# Fitting a minibinder to a helical face of a fungal-type kinase domain protein

The site poses a problem of covering a long, mostly greasy surface. Its helices display aromatic and aliphatic side chains, with polar and charged groups among them, so a binder has to bury the hydrocarbon without stripping those groups of water and leaving them unpartnered. The target is a fungal-type protein kinase domain-containing protein from Opisthokonta, possibly just one domain of it, and the binder is a helical protein of 63 residues. All structures and binding outcomes here are computed predictions, not assay results.

Target sequence: MDEKYVLDWLIKVINQLSQFAEDHDLTRTPARRRLAQPAQPIAGSIAKRKLDVGFVDNPDSTPDKKYKWSEILVPGKLKNDRKYDIPSGARLDLARYAREVFSAQDDRRFVLGFTLCGPILRVWEFDRCGGIASDGININKDGLRFISVMLGFLFMDRS

Starting binder: MFEEVKKEIKEYIEKNGANEKQKKFAEEFIKLLETLVEGFPSLKDSLLKALKKLFYKWIPKVS

Predicted starting complex, target first:
Amino acid sequence: MDEKYVLDWLIKVINQLSQFAEDHDLTRTPARRRLAQPAQPIAGSIAKRKLDVGFVDNPDSTPDKKYKWSEILVPGKLKNDRKYDIPSGARLDLARYAREVFSAQDDRRFVLGFTLCGPILRVWEFDRCGGIASDGININKDGLRFISVMLGFLFMDRS
Amino acid sequence: MFEEVKKEIKEYIEKNGANEKQKKFAEEFIKLLETLVEGFPSLKDSLLKALKKLFYKWIPKVS
Repeated sequence: MDEKYVLDWLIKVINQLSQFAEDHDLTRTPARRRLAQPAQPIAGSIAKRKLDVGFVDNPDSTPDKKYKWSEILVPGKLKNDRKYDIPSGARLDLARYAREVFSAQDDRRFVLGFTLCGPILRVWEFDRCGGIASDGININKDGLRFISVMLGFLFMDRS
Repeated sequence: MFEEVKKEIKEYIEKNGANEKQKKFAEEFIKLLETLVEGFPSLKDSLLKALKKLFYKWIPKVS
């Protein structure tokens, strides 16, 4: 499956659910949270890292907005094949994103992130010492767990 | 599968004596599903089943 197609699909589904929840006062956070696809490398670091997707609060309506690491709540990494769902694969990129978030947000104790390698979704929790991964979730087989994870990111408190 | 989910939601509203707030919610949730199906014609049955369960979780409750 093409990474671009999966990315577009994910963004549309999640943001339409987010908008519906806001319209019906179902959100648990005061912020307007969206899954953003940054068009440019993320600012606020010397490294010019491109982030596939990330949950952010109150994004501007400008489609070309350059995001900062201080604005990224939950980074995500996408790969087109489940074979990249290994410790030396997508995890390394996600861990680098988590370090950038910690550097830009010194009050964060934990950084949640996700990888989507083909159909396999995995949630990661990083602290400043390391990371712990969830079991893999096949989003084609377990839509309920997939939706629950994504809604968790949408509704979680900022801390 | 979408038409089955849509029918099930409508039957739930009719058979459970839904108030106007619940009826409006169901109508708008069905429109959300229609929008998602139109945008993603190959939307997986697993996701549609999950969204149906989300409807029952999110529908306003009788106080």

In the starting model, the binder's second helix lays Phe25, Phe29 and Leu32 around target Phe20, while its Glu28 hydrogen-bonds to target His24 and its Leu36 meets target Val13 and Gln16. Binder Phe40, in the following loop, rests on target Trp9 and Lys12. The third helix contributes Leu47, Ala50, Leu51, Leu54 and Trp58. Each candidate is made from the best design so far, the incumbent, and compared with it. Mutations always refer to the binder.

## F25H and L54M

Due to F25H and L54M, the predicted interaction is severely undermined. In the incumbent, Phe25 lies against target Phe20, His24 and Leu26, and binder Leu54 against target Leu151. The candidate cannot be placed reliably, so there are no new contacts to read. A more polar ring or a more flexible methionine could each loosen the packing, and neither is kept.

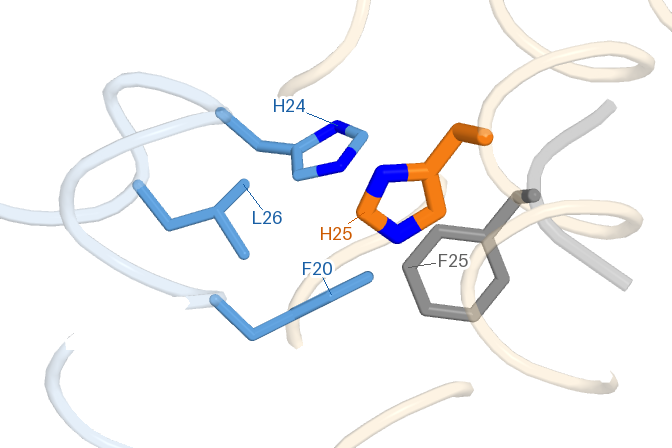
F25H beside target Phe20, His24 and Leu26, with the old side chain gray, the new one orange and target residues blue. The close-ups each come from a single predicted structure, whose polar contacts are dashed; the description keeps to bonds found in a majority of the models.

## F40N

What is modeled here is F40N, and it appears to leave binding essentially unaffected. The phenylalanine covers target Trp9 and Lys12, whereas asparagine reaches only Trp9. A large ring therefore seems dispensable in this loop, but with nothing gained the incumbent stays.

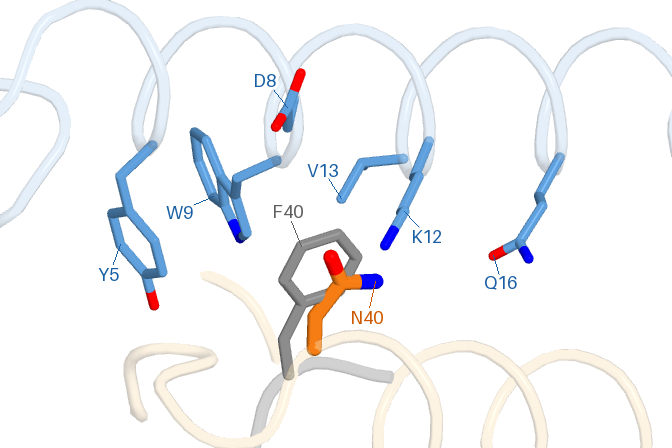
F40N near target Tyr5, Asp8, Trp9 and Lys12.

## F29L and L32M

With F29L and L32M in place, the binder is predicted to fall far short of the incumbent. Both original side chains touch target Phe20, and Leu32 also meets target Gln16; the candidate yields no trustworthy binding geometry. Losing ring-to-ring packing at position 29 is a plausible cause, though the methionine may share the blame. The pair is dropped.

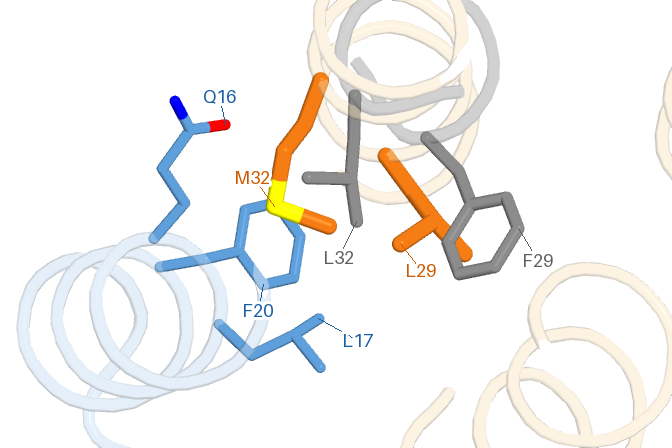
F29L and L32M with target Gln16, Leu17 and Phe20.

## F25W

F25W greatly weakens the computed interaction and is discarded. Tryptophan retains target Phe20 and His24 but loses Leu26. Contacts shift elsewhere too: target Leu17 exchanges binder Leu51 for Leu36, and the backbone of binder Gly39 bonds to target Tyr5. I suspect the indole is too bulky here and changes how the whole binder sits.

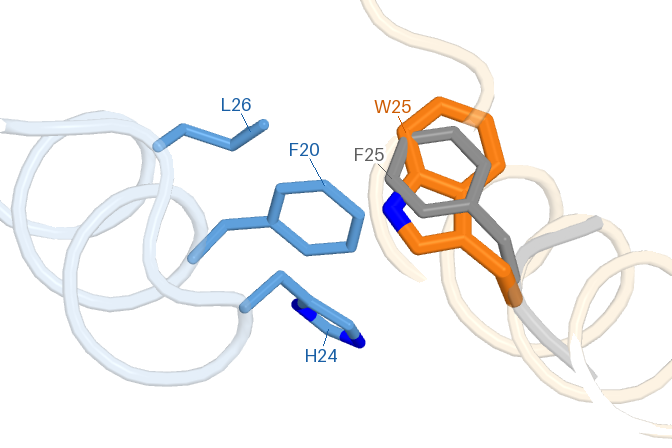
F25W with target Phe20, His24 and Leu26.

## L36A

When L36A is modeled, binding appears about unchanged. Leucine's packing against target Val13 and Gln16 gives way to a hydrogen bond from the alanine backbone to target Trp9. Binder Leu32 picks up target Leu17, and binder Thr35 picks up target Lys12, which may compensate for the missing side chain. The incumbent keeps its leucine.

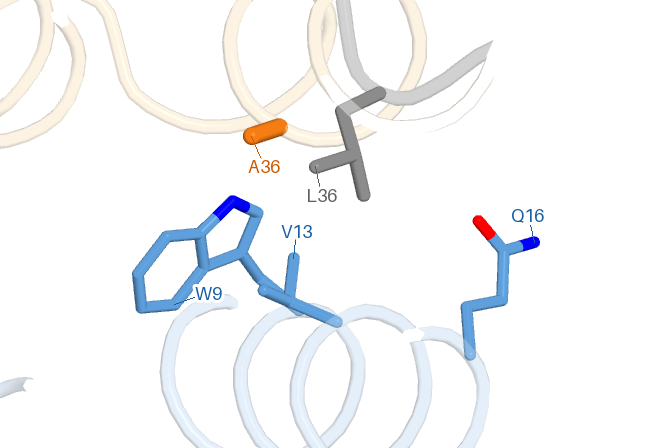
L36A with target Trp9, Val13 and Gln16.

## L32Y and F40Y

Carrying L32Y and F40Y, the binder is expected to match the incumbent. Position 32 keeps target Gln16, trades Phe20 for Leu17 and bonds to the backbone of Val13. Binder Tyr40 keeps target Trp9 and Lys12 and adds Tyr5 and Asp8, hydrogen-bonding to the latter. The new bonds may only repay the cost of taking the hydroxyls out of water. Neither mutation is retained.

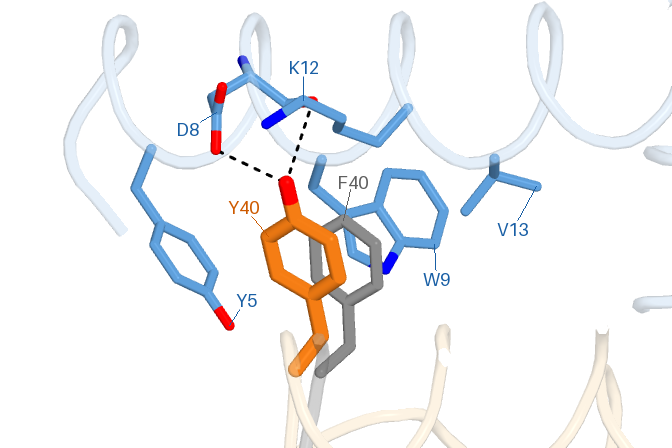
F40Y with target Tyr5, Asp8, Trp9 and Lys12.

## L47V

L47V leaves the predicted interaction undisturbed. Leucine touches target Phe146 and Ile147, while valine touches Phe146 and Trp9, and binder Ala50 takes over the contact with target Ile147. This hydrophobic patch apparently accepts either aliphatic shape, and the incumbent stands.

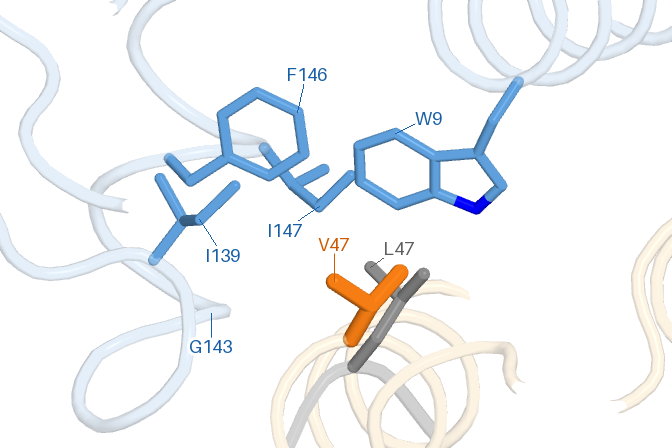
L47V with target Trp9, Phe146 and Ile147.

## L47Y

The mutation modeled in this case is L47Y, and it appears to impair binding. Tyrosine preserves leucine's contacts with target Phe146 and Ile147, adds Trp9 and Gly143, and bonds to the backbone of Ile139. These richer contacts do not explain the loss, although crowding or a partly buried hydroxyl might. Leucine stays.

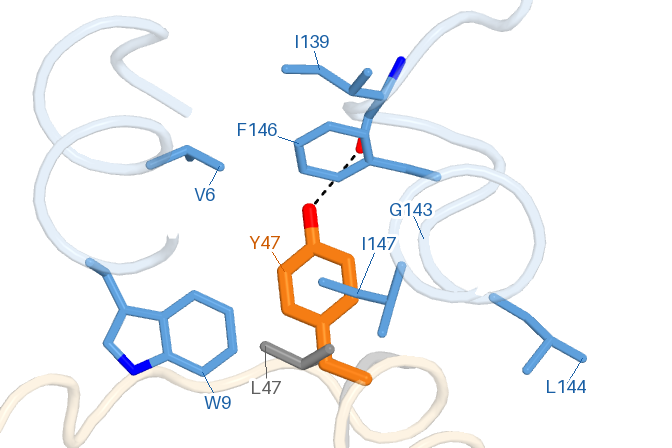
L47Y among target Trp9, Ile139, Gly143, Phe146 and Ile147.

## S42P

With S42P in place, the binder is predicted to outbind the incumbent. Serine has no consistent partner, whereas proline rests against target Met1. Binder Ser46 also gains target Leu144, while binder Leu47 loses target Ile147. Proline often suits the first turn of a helix, so it may steady the start of the third helix as well as offering a nonpolar surface. This candidate becomes the incumbent.

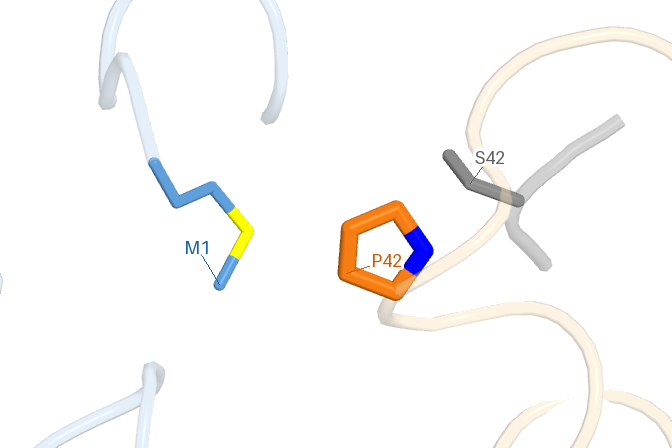
S42P beside target Met1, with the old binder laid onto the new pose.

## L36A and F40P

Due to L36A and F40P together, the computed interaction is reinforced, and both are carried forward. Ala36 again replaces packing on target Val13 and Gln16 with a backbone bond to Trp9. In the current incumbent, Phe40 touches target Met1, Tyr5, Val6 and Trp9, and proline keeps all but Tyr5. L36A alone is neutral in the starting design, which hints that a stiffer loop helps, but the background has changed and the two mutations may cooperate.

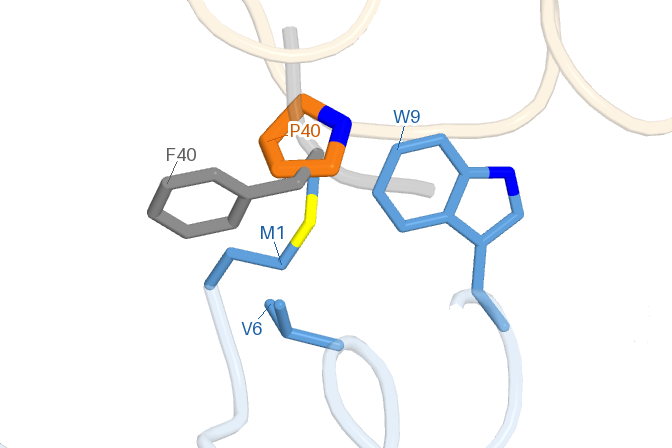
F40P with target Met1, Val6 and Trp9, the old binder superposed on the new pose.

## F25T and A50T

Modeled together, F25T and A50T appear to enhance binding. Thr25 keeps the phenylalanine's contacts with target Phe20 and His24 and adds a hydrogen bond to His24. Position 50 shifts from target Gly143, Leu144 and Ile147 to Ile147 and Leu151. Threonine offers both a methyl and a hydroxyl, plausibly suiting the partly polar site at 25 and filling more space at 50. Their contributions cannot be separated, and both enter the incumbent.

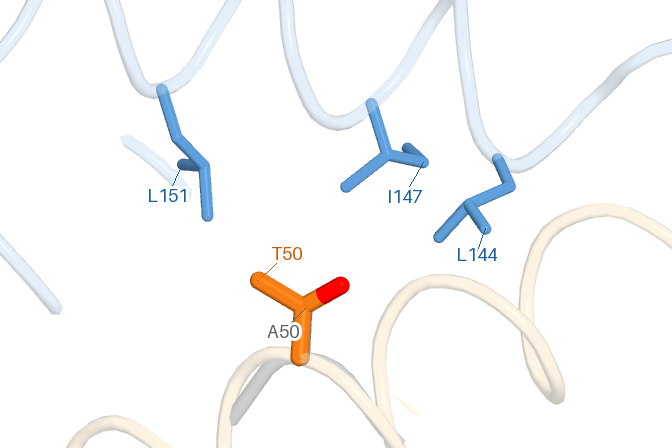
A50T with target Leu144, Ile147 and Leu151, the old binder superposed on the new pose.

## A36L and L43K

With A36L and L43K, the binder is expected to underperform the incumbent by a wide margin. Leu36 keeps the backbone bond to target Trp9 and adds packing on Trp9 and Val13. Binder Leu43, however, is nested among target Met1, Val6, Trp9, Gly143 and Phe146, and its lysine replacement merely grazes target Asn140. Vacating that hydrophobic pocket seems the likelier cause, and both mutations are dropped.

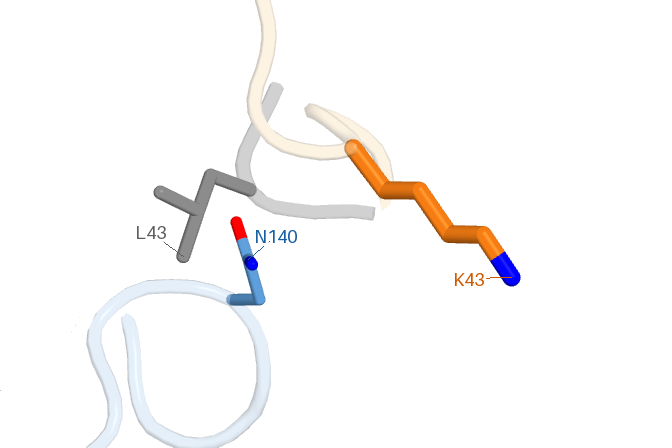
L43K near target Asn140, with the old binder laid onto the new pose.

## T25D and E28Y

T25D and E28Y sharply undermine the predicted interaction. Aspartate reproduces threonine's contacts, including the bond to target His24. Tyr28 still touches target Phe20, but swaps glutamate's bond to His24 for one to the backbone of target Gln16. Binder Pro40 also loses target Met1 and Tyr5. The lost histidine bond or a carboxylate beside the target's Phe20 ring could be responsible. The incumbent is unchanged.

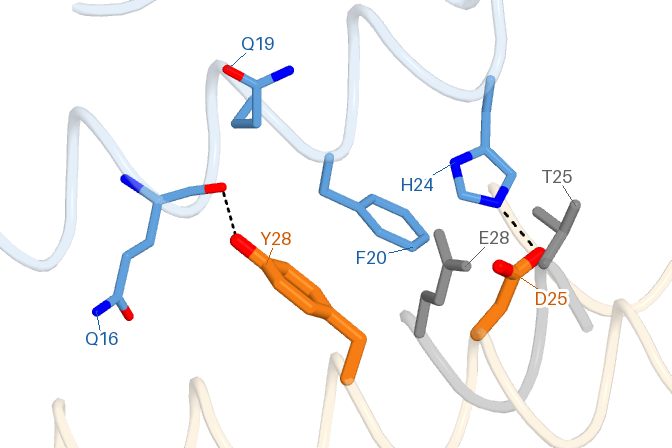
T25D and E28Y with target Gln16, Gln19, Phe20 and His24.

## E14K and F29Y

This model combines E14K and F29Y, and binding appears unaffected. Position 14, on the first helix, makes no lasting target contact with either charge. Tyr29 lies against target Phe20 as phenylalanine does, consistent with the ring being what matters there. Neither is adopted.

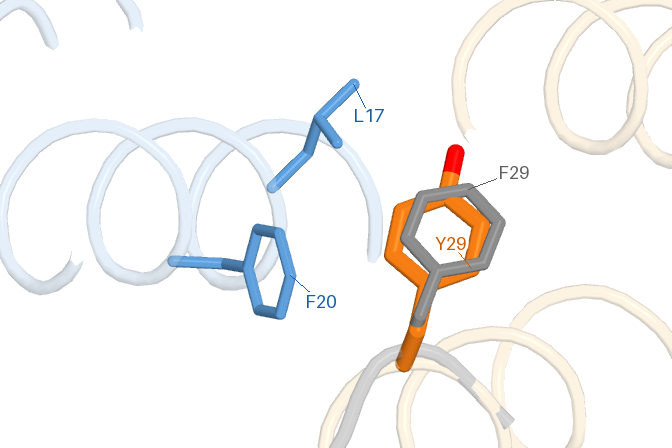
F29Y with target Leu17 and Phe20.

## G39H

With G39H in place, the binder is predicted to trail the incumbent badly. Glycine only brushes target Tyr5 and Trp9, and histidine only brushes Trp9. Nearby, though, binder Thr35 loses its backbone bond to target Trp9 and its packing on Lys12 and Val13. Glycine may permit a turn that residues with side chains adopt poorly, and it stays.

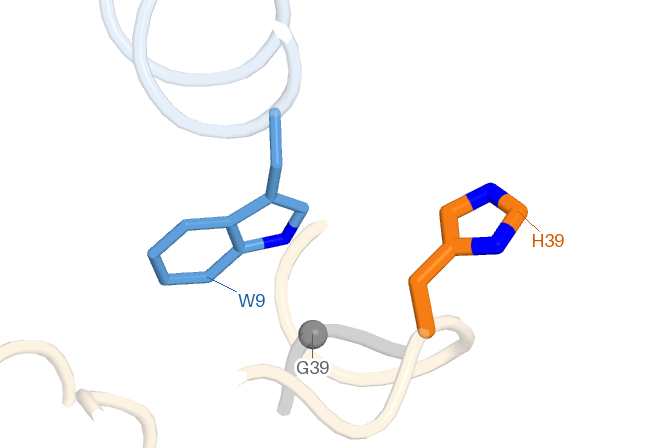
G39H beside target Trp9, with the old binder laid onto the new pose.

## G39V and V62L

Due to G39V and V62L, the modeled interaction is much weakened. Both turn glancing contacts into packing, Val39 on target Trp9 and Leu62 on target Leu26. Yet binder Thr35 and Ala36 lose their backbone bonds to target Trp9. The resemblance to G39H points toward a distorted turn, without clearing V62L, and the pair is discarded.

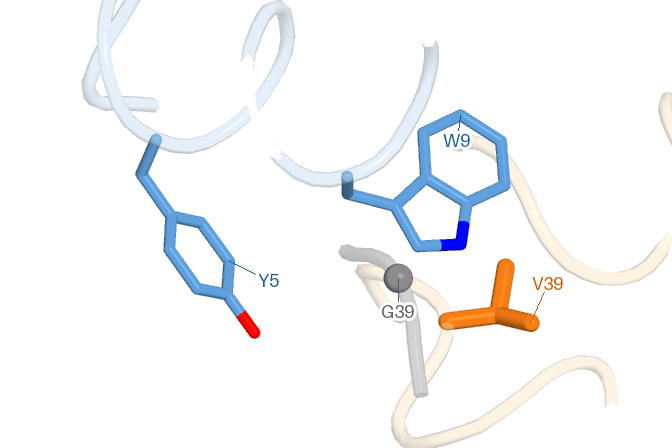
G39V with target Tyr5 and Trp9.

## F29Y and L43P

What is modeled here is F29Y with L43P, and it appears to impair binding severely. Tyr29 still meets target Phe20, but proline gives up leucine's whole pocket, and the salt bridge from binder Glu38 to target Lys12 disappears. Since F29Y is tolerated alongside E14K, L43P is the probable cause, through lost packing or backbone strain. The incumbent stands.

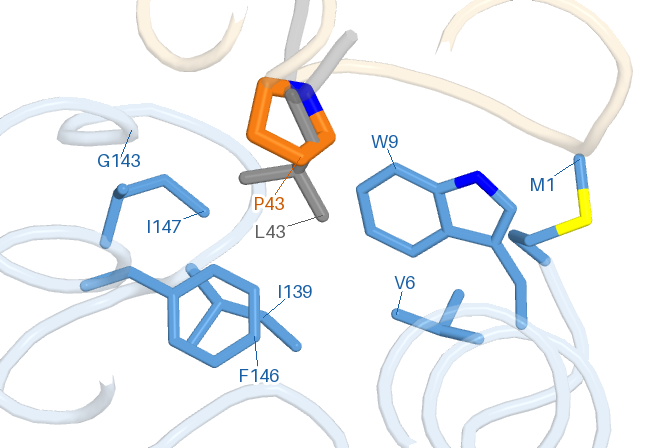
L43P with target Met1, Val6, Trp9, Gly143 and Phe146.

## L32E

With L32E, the binder is predicted to bind far less well than the incumbent. Leucine lies against target Gln16 and Leu17, whereas glutamate only skims Gln16 and Phe20. A carboxylate is costly to bury and probably favors solvent over this largely nonpolar surface. Leucine is retained.

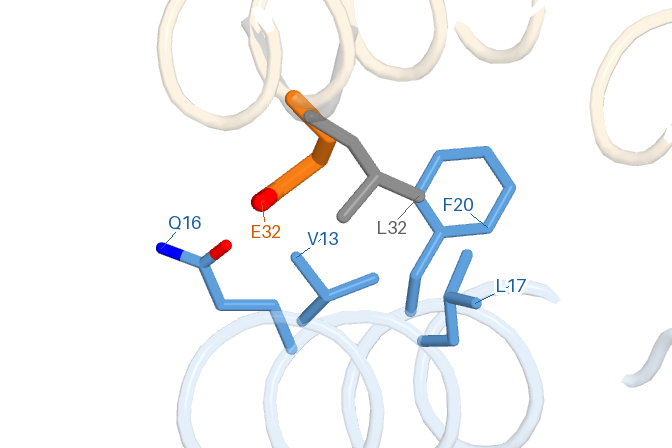
L32E with target Val13, Gln16, Leu17 and Phe20.

## The design with F25T, L36A, F40P, S42P and A50T

The best design overall carries these five mutations. It is predicted to bind far better than the start, and its interface is modeled with confidence.

Final binder: MFEEVKKEIKEYIEKNGANEKQKKTAEEFIKLLETAVEGPPPLKDSLLKTLKKLFYKWIPKVS

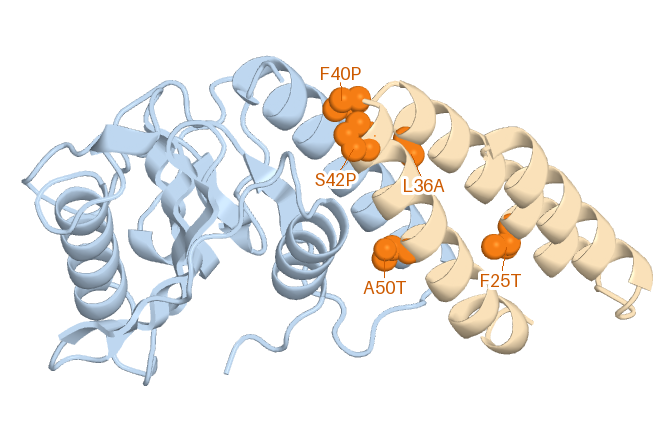
The final complex, with the target pale blue, the binder pale orange and side chains that differ from the start as orange spheres.

## What this target wants from a binder

The predictions favor a hydrophobic core. Binder Leu43 fills the pocket between target Trp9 and Phe146, and position 47 suits a modest aliphatic residue, leucine or valine rather than tyrosine. An aromatic ring at binder position 29 faces target Phe20, and an uncharged, largely nonpolar residue at 32 covers target Gln16 and Leu17. Binder Leu51 and Trp58 extend this core, though neither is varied.

At the edges, the models favor binder Thr25 and Glu28 as hydrogen-bond partners for target His24, and binder Glu38 opposite target Lys12. Binder Thr50, favored jointly with Thr25, meets target Ile147 and Leu151. Around target Trp9 they favor a compact binder turn, with Ala36 and Pro40 as a pair, Gly39 and Pro42, in which the backbone at 35 and 36 can bond to the indole.

The predictions argue against charge at binder positions 32 and 43, proline at 43, tryptophan at 25 and replacement of Gly39. Larger side chains that simply add contacts bring no predicted gain here, so a design should preserve the pocket packing and the shape of the turn first.